# Single-residue edits to an antibody Fv modelled against a DUF1905 domain-containing protein

The target was a DUF1905 domain-containing protein from Chloroflexota.

Target sequence: MSEPDNKVFDATVQKEGSFTFVAIPFSPREAWGAKPRYPVTGTINDIAVRGTLGALGKDYFLRLAAAWLRDSGIKPGEKVIVKLSLAEPRLSSSNQE

Starting Fv, numbered sequentially along each chain: VH: EVQLVQSGAEVKKPGESLKISCKGSGYDADFPYIHWVRQAPGQRLEWMGSIDTDTGEPAYNQKFKDRFVFSLDTSVSTAYLQISSLKAEDTAVYYCARGLPSALEYWGQGTTVTVSS VL: DIQMTQSPSSVSASVGDRVTITCSASQGNSNILNWYQQKPGKAPKLLIYHTSKLMSGVPSRFSGSGSGTDFTLTISSLQPEDFATYYCQYTEYDVLTFGGGTKLEIK

Predicted structure:
């Protein structure tokens, strides 16, 4: 009935040009089932983070936005502890007025 | 599946303007970047620049920093390339592409622009 | 500015041949080199990213290698559907630079 909710892993913050990210060391398809998207929520070093996993080929990653990096103080090259789970769809479908 | 659908071919005269649309659908509405790539007849691919889909900030190849404007309308998942003061050398196929800053995974079908008197 | 030198500009080959295409960047220390295939009237298709990683659905006869400024695309046994133009594309500091292309024609 319930899927595995949380993935906890160590990562090094990587940078390709202006693109800063953490690599996903597991297959989201195996962990959470085959889905067209993997919206995630969680923490990096206990700092809240959310986003949709990006992919290139078979590699998955979570982009870290420039504002988030600035606010968190986390820098490229830093080793971090990442905790992620699938995000609830309610936030993505909100028509809040 | 990610799809990029571009607006149709354009035939223009020198001095006119045009605006090419690139509508994204499918997999991920939060694409990190939309890139624009030009290919003149018989020539190589030329990267024109990109626009960050989160911030709306464009970045232009120095060659294309004049007369070319990238923009977004996130309410309809659409990126735009506007070209002003068209010249004959602007005759080309214009592609939008989605991907990382480093690689262009998904491409629109291209928009053929012909500029002639 | 980084210049990409792609060689050869064209090659005539037969089905079953081994074909090698090279790209050299004028400078830079990135290993972000991608390869695209383009057939007439079509958008380019990403074949290989980050030097050697094959995109899903790309046949294993395609391979990429290289480092620093020198990179190679190899097709180990040419098939009829492989006749196309091939482009390399290098990335450094968020600037993408395409090579001049290699037109692969049937002999």
């Amino acid at each position: 009935m319930s899927e595995p909710d949380n993935k906890v892993f160590d990562a090094t913050v990587q940078k390709e040009g202006s693109f800063t990210f953490v690599a996903i060391p597991f297959s989201p398809r195996e962990a959470w089932g085959a889905k067209p998207r993997y919206p995630v929520t969680g923490t990096i070093n206990d700092i809240a983070v959310r986003g949709t996993l990006g992919a290139l080929g078979k590699d998955y990653f979570l982009r870290l936005a420039a504002a988030w990096l600035r606010d968190s103080g986390i820098k490229p090259g830093e080793k971090v502890i990442v905790k992620l789970s699938l995000a609830e769809p309610r936030l993505s479908s909100s028509n809040q007025e | 599946e990610v799809q990029l659908v571009q607006s149709g071919a354009e035939v223009k005269k020198p001095g006119e303007s045009l605006k090419i649309s690139c509508k994204g659908s499918g997999y991920d509405a939060d694409f990190p970047y939309i890139h624009w790539v030009r290919q003149a007849p018989g020539q190589r691919l030329e990267w024109m620049g990109s626009i960050d889909t989160d911030t709306g900030e464009p970045a232009y190849n120095q060659k294309f920093k004049d007369r070319f404007v990238f923009s977004l309308d996130t309410s309809v998942s659409t990126a735009y390339l506007q070209i002003s003061s068209l010249k004959a050398e602007d005759t080309a196929v214009y592609y939008c592409a989605r991907g990382l800053p480093s690689a262009l995974e998904y491409w629109g079908q291209g928009t053929t622009v012909t500029v002639s008197s | 500015d980084i210049q990409m030198t792609q060689s050869p500009s064209s090659v005539s080959a037969s089905v079953g041949d081994r074909v090698t295409i090279t790209c050299s960047a004028s400078q830079g220390n990135s290993n972000i080199l991608n390869w695209y295939q383009q057939k007439p009237g079509k958008a380019p298709k990403l074949l290989i990213y980050h030097t050697s990683k094959l995109m899903s659905g790309v046949p294993s006869r395609f391979s990429g290698s290289g480092s620093g400024t020198d990179f190679t695309l190899t097709i180990s046994s040419l098939q009829p559907e492989d006749f196309a133009t091939y482009y390399c594309q290098y990335t450094e500091y968020d600037v993408l630079t395409f090579g001049g292309g290699t037109k692969l024609e049937i002999k």

All structures and binding changes reported here were predicted by computation, not observed in experiments.

## 1. Heavy-chain p.Tyr27Ser

As far as binding the target went, p.Tyr27Ser in CDR-H1 was predicted to be neutral relative to the starting design. Tyrosine only grazed target Arg37, whereas serine lay against that loop residue and hydrogen-bonded to it. The new bond brought no evident benefit, perhaps because an exposed arginine is served equally well by water. Heavy-chain Tyr27 was retained.

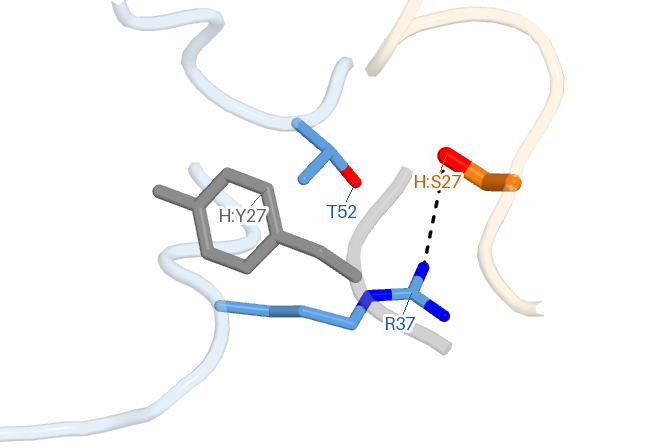
Heavy-chain p.Tyr27Ser near target Arg37 and Thr52, with the old side chain in gray, the new one in orange and target residues in blue. In every panel, a dashed line is a polar contact in that particular model; a bond that most other predictions lack is treated as absent in the text.

## 2. Light-chain p.Tyr49Arg

The framework edit p.Tyr49Arg was judged a probable loss in predicted affinity. The tyrosine had rested on target Leu56 and Gly57, with hydrogen bonds to the Leu56 backbone and to Asp59. Arginine could in principle pair with that aspartate, but the variant could not be placed reliably on the target. The edit was discarded.

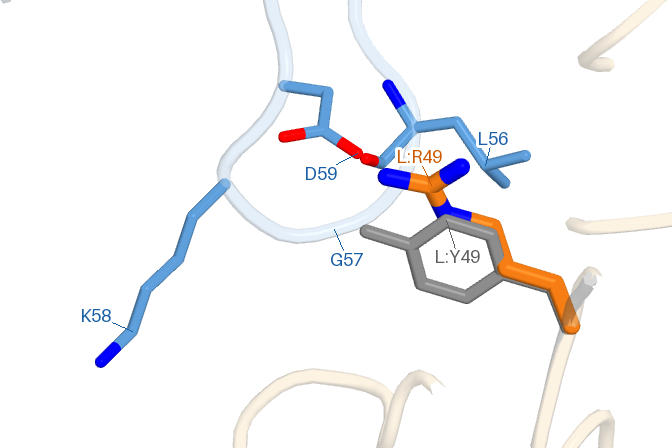
Light-chain p.Tyr49Arg overlaid on the earlier pose, beside target Leu56, Gly57, Lys58 and Asp59.

## 3. Light-chain p.Tyr49Leu

The predicted binding outlook for p.Tyr49Leu was negative. Leucine offered a nonpolar surface for target Leu56 and Gly57, but lacked tyrosine's flat ring and hydrogen-bonding hydroxyl. Again no dependable complex emerged, suggesting that hydrophobicity alone was insufficient here. The starting design remained the best design so far.

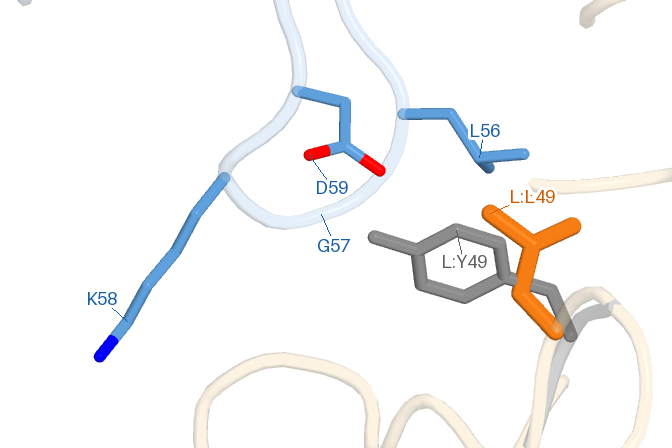
Light-chain p.Tyr49Leu superimposed on the earlier pose, with target Leu56 through Asp59.

## 4. Heavy-chain p.Pro101Trp

In terms of modelled binding, p.Pro101Trp in CDR-H3 was neutral. Proline had lain against target Phe19. Tryptophan instead reached target Glu16, Phe21, Leu56 and Asp59, and both its backbone and that of heavy-chain Ser102 hydrogen-bonded to Glu16.

Elsewhere, the salt bridge with target Arg63 passed from heavy-chain Asp52 to Asp54, heavy-chain Pro32 left Arg63, and light-chain Asp94 lost its bond to the target Ser18 backbone. Gains and losses may have cancelled, and the edit was not adopted.

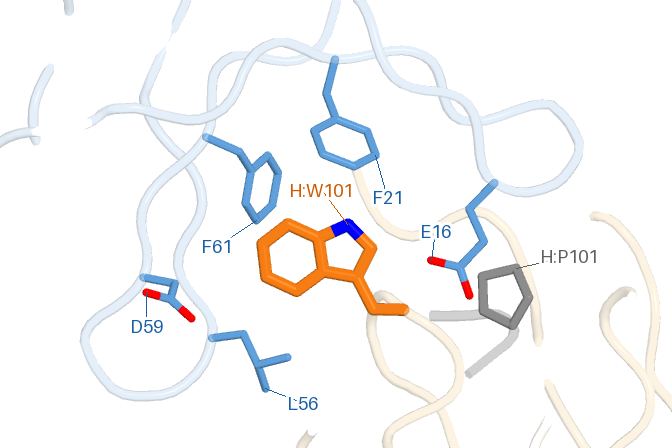
Heavy-chain p.Pro101Trp among target Glu16, Phe21, Leu56, Asp59 and Phe61, with the old binder overlaid on the new pose.

## 5. Light-chain p.Asp94Gly

The calculations read p.Asp94Gly in CDR-L3 as a probable loss in affinity. Aspartate had touched target Gly17 and hydrogen-bonded to the Ser18 backbone; with glycine, the binding arrangement was uncertain. That bond had disappeared without net penalty in variant 4, so greater loop flexibility may have mattered more than the contact. Light-chain Asp94 was kept.

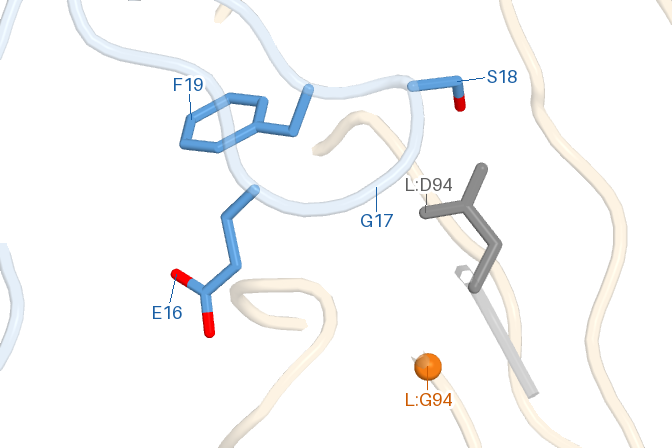
Light-chain p.Asp94Gly beside target Glu16, Gly17, Ser18 and Phe19.

## 6. Light-chain p.Ile32Lys

For p.Ile32Lys in CDR-L1, the computed binding outlook was positive. Isoleucine scarcely reached target Glu16, whereas the longer, positively charged lysine lay along it and formed a salt bridge. Heavy-chain Pro101 also met Glu16, and heavy-chain Tyr33 gained a hydrogen bond to the target Phe19 backbone, although light-chain Asp94 lost its contacts with target Gly17 and Ser18.

Replacing a nonpolar neighbor of the glutamate with a complementary charge plausibly explained the gain. This variant became the best design so far.

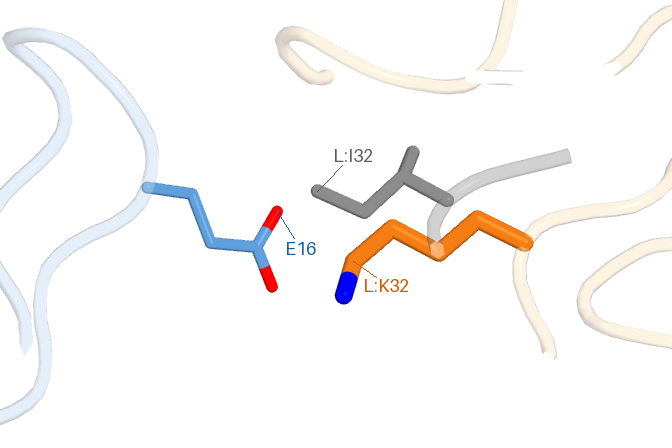
Light-chain p.Ile32Lys next to target Glu16.

## 7. Light-chain p.Tyr49Lys

As far as binding was concerned, p.Tyr49Lys was predicted to be strongly detrimental. In the best design so far, the tyrosine covered target Leu56 and Gly57 and hydrogen-bonded to Asp59 and the backbones of Leu56 and Lys58. The lysine variant yielded no trustworthy placement. A flexible, charged chain presumably could not replace a ring that combined packing with hydrogen bonding, and the edit was rejected.

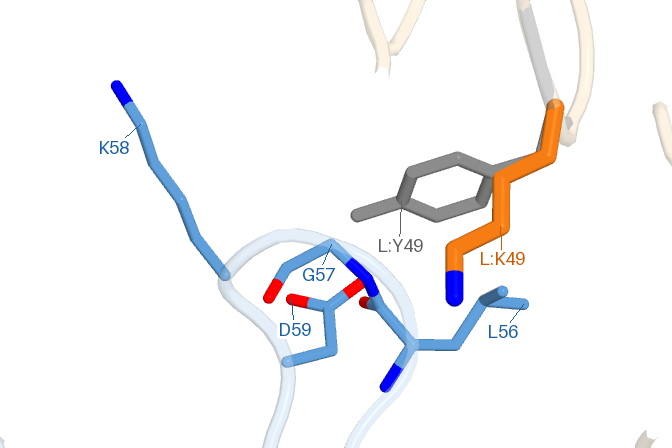
Light-chain p.Tyr49Lys laid onto the earlier pose, alongside target Leu56 through Asp59.

## 8. Heavy-chain p.Asp52Glu

The model pointed to a probable loss in affinity for p.Asp52Glu in CDR-H2. Aspartate had both hydrogen-bonded to target Ser18 and formed a salt bridge with Arg63; glutamate kept only the salt bridge. Heavy-chain Tyr33 also lost its packing and backbone bond with target Phe19, and the heavy-chain Pro32 backbone lost its bond to Arg63.

The charge was unchanged, so the extra methylene probably disturbed a closely spaced polar network. Heavy-chain Asp52 stayed.

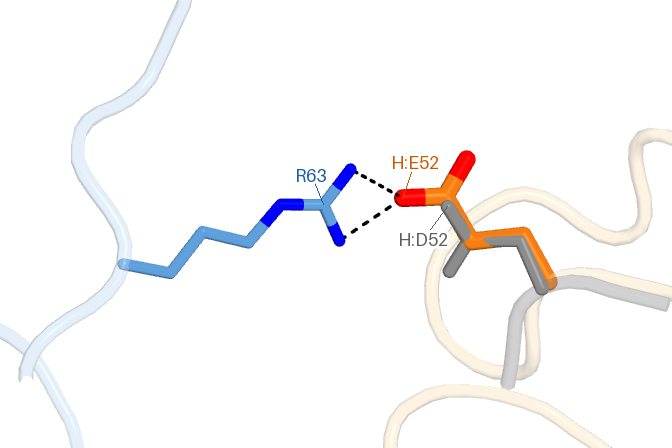
Heavy-chain p.Asp52Glu near target Arg63, with the old binder superimposed on the new pose.

## 9. Heavy-chain p.Pro101Val

The binding outlook computed for p.Pro101Val was unfavorable. Valine touched target Glu16 and Phe19 just as proline had, so the local contacts did not explain the result. Farther away, the heavy-chain Pro32 backbone lost its bond to target Arg63, and light-chain Met55 came away from target Leu56. Valine may have given up proline's restraint on CDR-H3 without adding tryptophan's compensating surface. The edit was not kept.

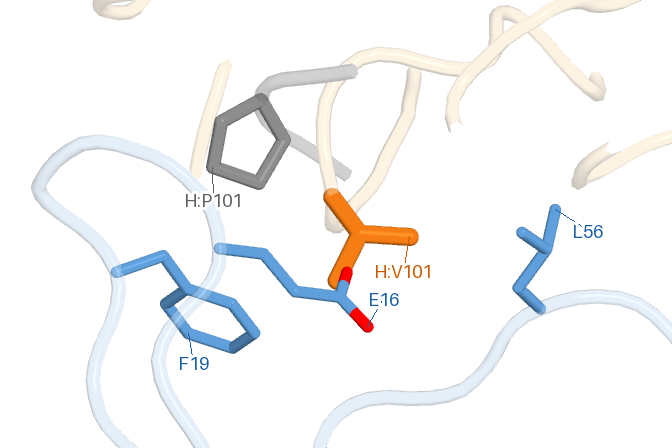
Heavy-chain p.Pro101Val with target Glu16, Phe19 and Leu56, the old binder laid onto the new pose.

## 10. Heavy-chain p.Pro101Arg

With respect to target binding, p.Pro101Arg was predicted to be detrimental. Proline's packing on target Glu16 and Phe19 gave way to glancing contact with Glu16 and Gly17, without a salt bridge. The Fv shifted, heavy-chain Pro32 lost its contacts with target Arg63, and heavy-chain Asp54 lost its bond to the target Ala66 backbone. This position seemed to need close packing more than a positive charge, and proline was retained.

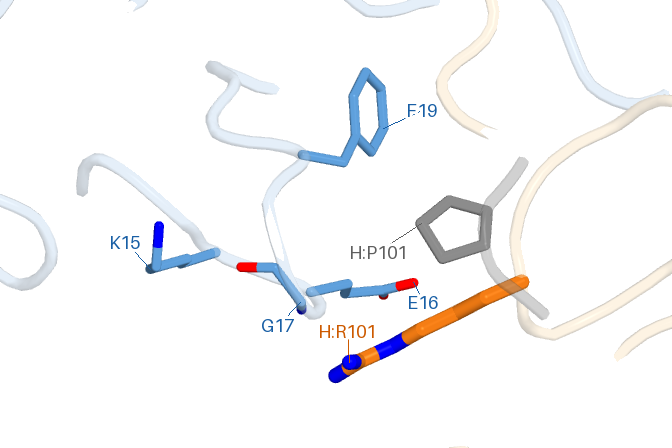
Heavy-chain p.Pro101Arg beside target Lys15, Glu16, Gly17 and Phe19.

## 11. Heavy-chain p.Pro32Trp

The prediction for p.Pro32Trp in CDR-H1 was a probable gain in affinity. Proline had contacted target Phe19 and Arg63, bonding to the latter through its backbone. Tryptophan instead lay on the target strand residues Gly54 and Phe61. Heavy-chain Phe31 and Asp54 took up packing against Arg63, while heavy-chain Tyr33 lost its bond to the target Phe19 backbone.

Glycine leaves room on a strand's surface, and the broad indole probably filled that space beside the phenylalanine. This variant, which also carried light-chain Lys32, became the best design so far.

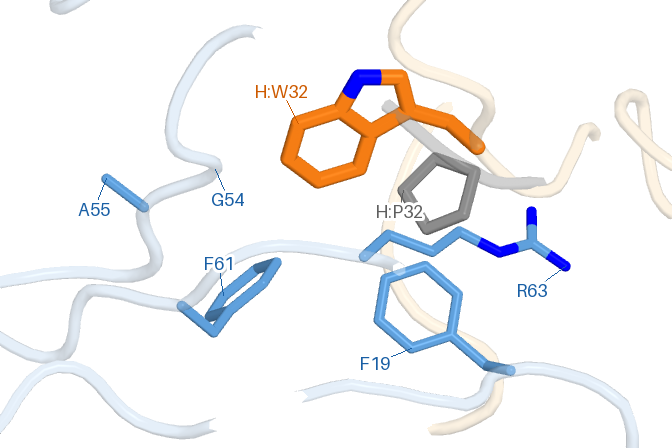
Heavy-chain p.Pro32Trp among target Phe19, Gly54, Ala55, Phe61 and Arg63.

## 12. Heavy-chain p.Asp52Gln

The modelled binding outlook for p.Asp52Gln was strongly negative. Glutamine preserved the hydrogen bond to target Ser18 but, being uncharged, lost the salt bridge with Arg63. A new bond from light-chain Asp94 to the target Gly17 backbone did not compensate. Together with variant 8, this suggested that the position needed both aspartate's charge and its short reach. The edit was discarded.

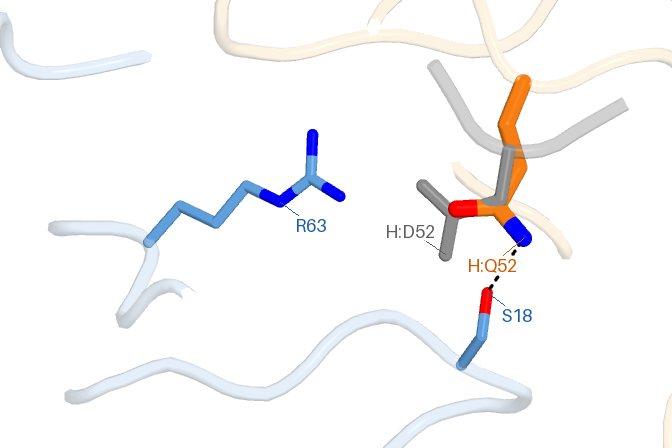
Heavy-chain p.Asp52Gln with target Ser18 and Arg63.

## 13. Heavy-chain p.Leu100Phe

As far as binding went, p.Leu100Phe in CDR-H3 was expected to be neutral. Leucine sat on the hydrophobic patch formed by target Phe19, Leu56 and Phe61. Phenylalanine kept those contacts and extended to Ala55. The site evidently had room for a ring, but added nonpolar bulk alone seemed to offer little. The best design so far was unchanged.

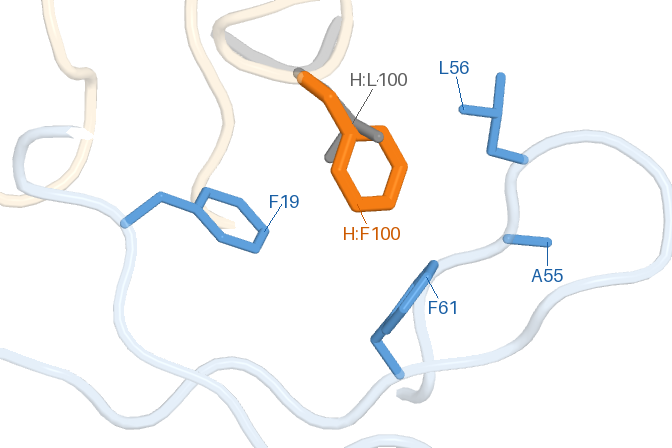
Heavy-chain p.Leu100Phe against target Phe19, Ala55, Leu56 and Phe61.

## 14. Heavy-chain p.Leu100Tyr

The calculations indicated a probable gain in affinity for p.Leu100Tyr. Tyrosine kept leucine's contacts with target Phe19, Leu56 and Phe61, reached Ala55, and hydrogen-bonded to the Ala55 backbone. Phenylalanine had touched the same residues without benefit, so the hydroxyl was the likely source of the gain, satisfying a backbone group at the edge of the patch. The edit joined heavy-chain Trp32 and light-chain Lys32 in the best design so far.

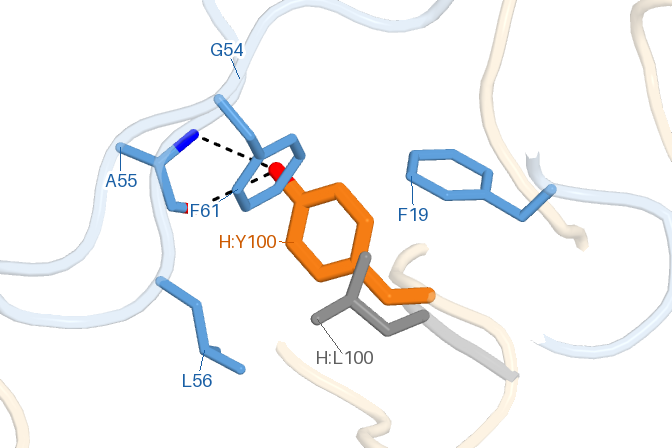
Heavy-chain p.Leu100Tyr with target Phe19, Gly54, Ala55, Leu56 and Phe61.

## 15. Heavy-chain p.Ser102His

For p.Ser102His in CDR-H3, the predicted binding outlook was negative. Histidine maintained serine's hydrogen bond to target Glu16 and added packing there, while light-chain Met55 gained contact with target Gly57, and light-chain Asp94 with target Gly17 and Ser18.

However, the heavy chain lost the bonds from Tyr100 and Tyr33 to the backbones of target Ala55 and Ser18, respectively, along with Asp54's salt bridge to target Arg63. The larger side chain may have nudged these groups out of alignment. Serine was retained.

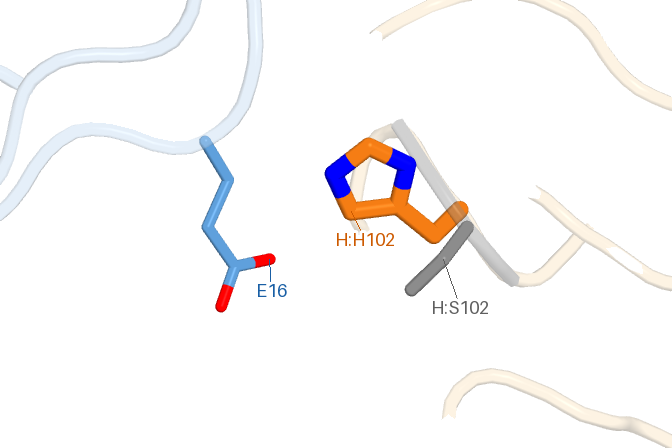
Heavy-chain p.Ser102His next to target Glu16.

## 16. Light-chain p.Tyr49Arg

In terms of predicted binding, p.Tyr49Arg was strongly detrimental to the best design so far. The tyrosine now packed against target Leu56, Gly57 and Asp59 and still hydrogen-bonded to Asp59 and the Leu56 backbone. As in variant 2, arginine left the model without a credible complex. The edits adopted since then apparently had not relieved the dependence on this framework residue, which was kept.

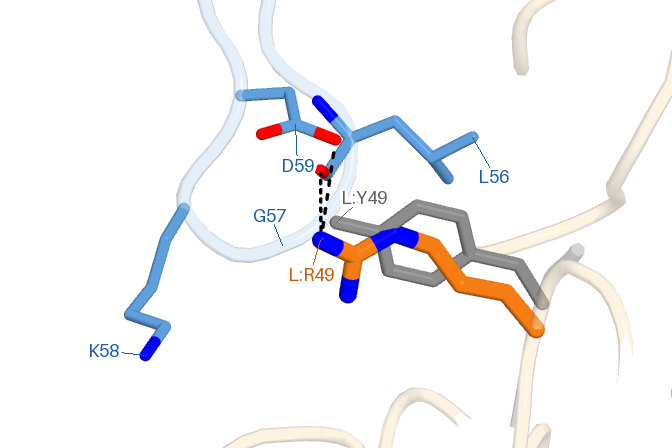
Light-chain p.Tyr49Arg overlaid on the earlier pose, near target Leu56, Gly57, Lys58 and Asp59.

## Final design and target preferences

The best design overall was variant 14, combining heavy-chain p.Pro32Trp/p.Leu100Tyr with light-chain p.Ile32Lys. It was predicted to bind far better than the starting Fv, and its interface was modelled with confidence.

Final sequence: VH: EVQLVQSGAEVKKPGESLKISCKGSGYDADFWYIHWVRQAPGQRLEWMGSIDTDTGEPAYNQKFKDRFVFSLDTSVSTAYLQISSLKAEDTAVYYCARGYPSALEYWGQGTTVTVSS VL: DIQMTQSPSSVSASVGDRVTITCSASQGNSNKLNWYQQKPGKAPKLLIYHTSKLMSGVPSRFSGSGSGTDFTLTISSLQPEDFATYYCQYTEYDVLTFGGGTKLEIK

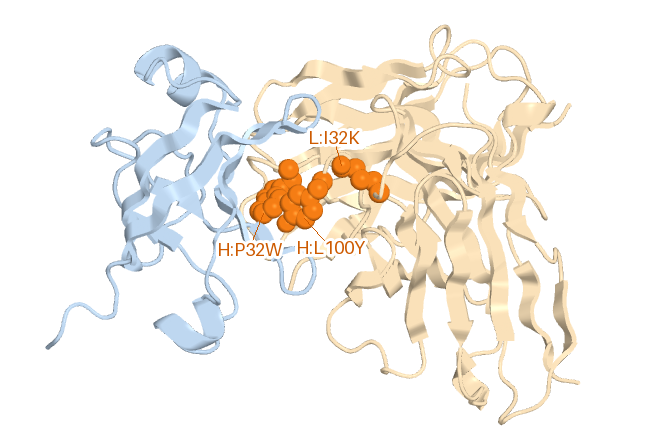
The final complex, with the target in pale blue, the binder in pale orange and side chains that differ from the start as orange spheres.

The predictions favored aromatic side chains over the target surface spanning Phe19, Gly54 to Leu56, and Phe61. Heavy-chain Trp32 covered Gly54, while heavy-chain Tyr100 combined hydrophobic packing with a bond to the Ala55 backbone. Beside them, light-chain Tyr49 supplied a ring for target Leu56 and Gly57 and a hydroxyl for Asp59, which also paired with light-chain Lys53.

Around this patch, the predictions favored closely fitted polar partners. Target Arg63 and Ser18 suited the short, acidic heavy-chain Asp52, supported by heavy-chain Asp54 and Tyr33. Target Glu16 suited a small hydrogen-bond donor at heavy-chain 102 and lysine at light-chain 32, although that lysine showed only packing, without its salt bridge, in the final model.

The predictions disfavored charged or aliphatic replacements for light-chain Tyr49, glycine at light-chain 94, a longer or neutral side chain at heavy-chain 52, valine or arginine in place of heavy-chain Pro101, and histidine at heavy-chain 102. Added contacts were not enough in themselves, especially when they came at the expense of existing hydrogen bonds and salt bridges.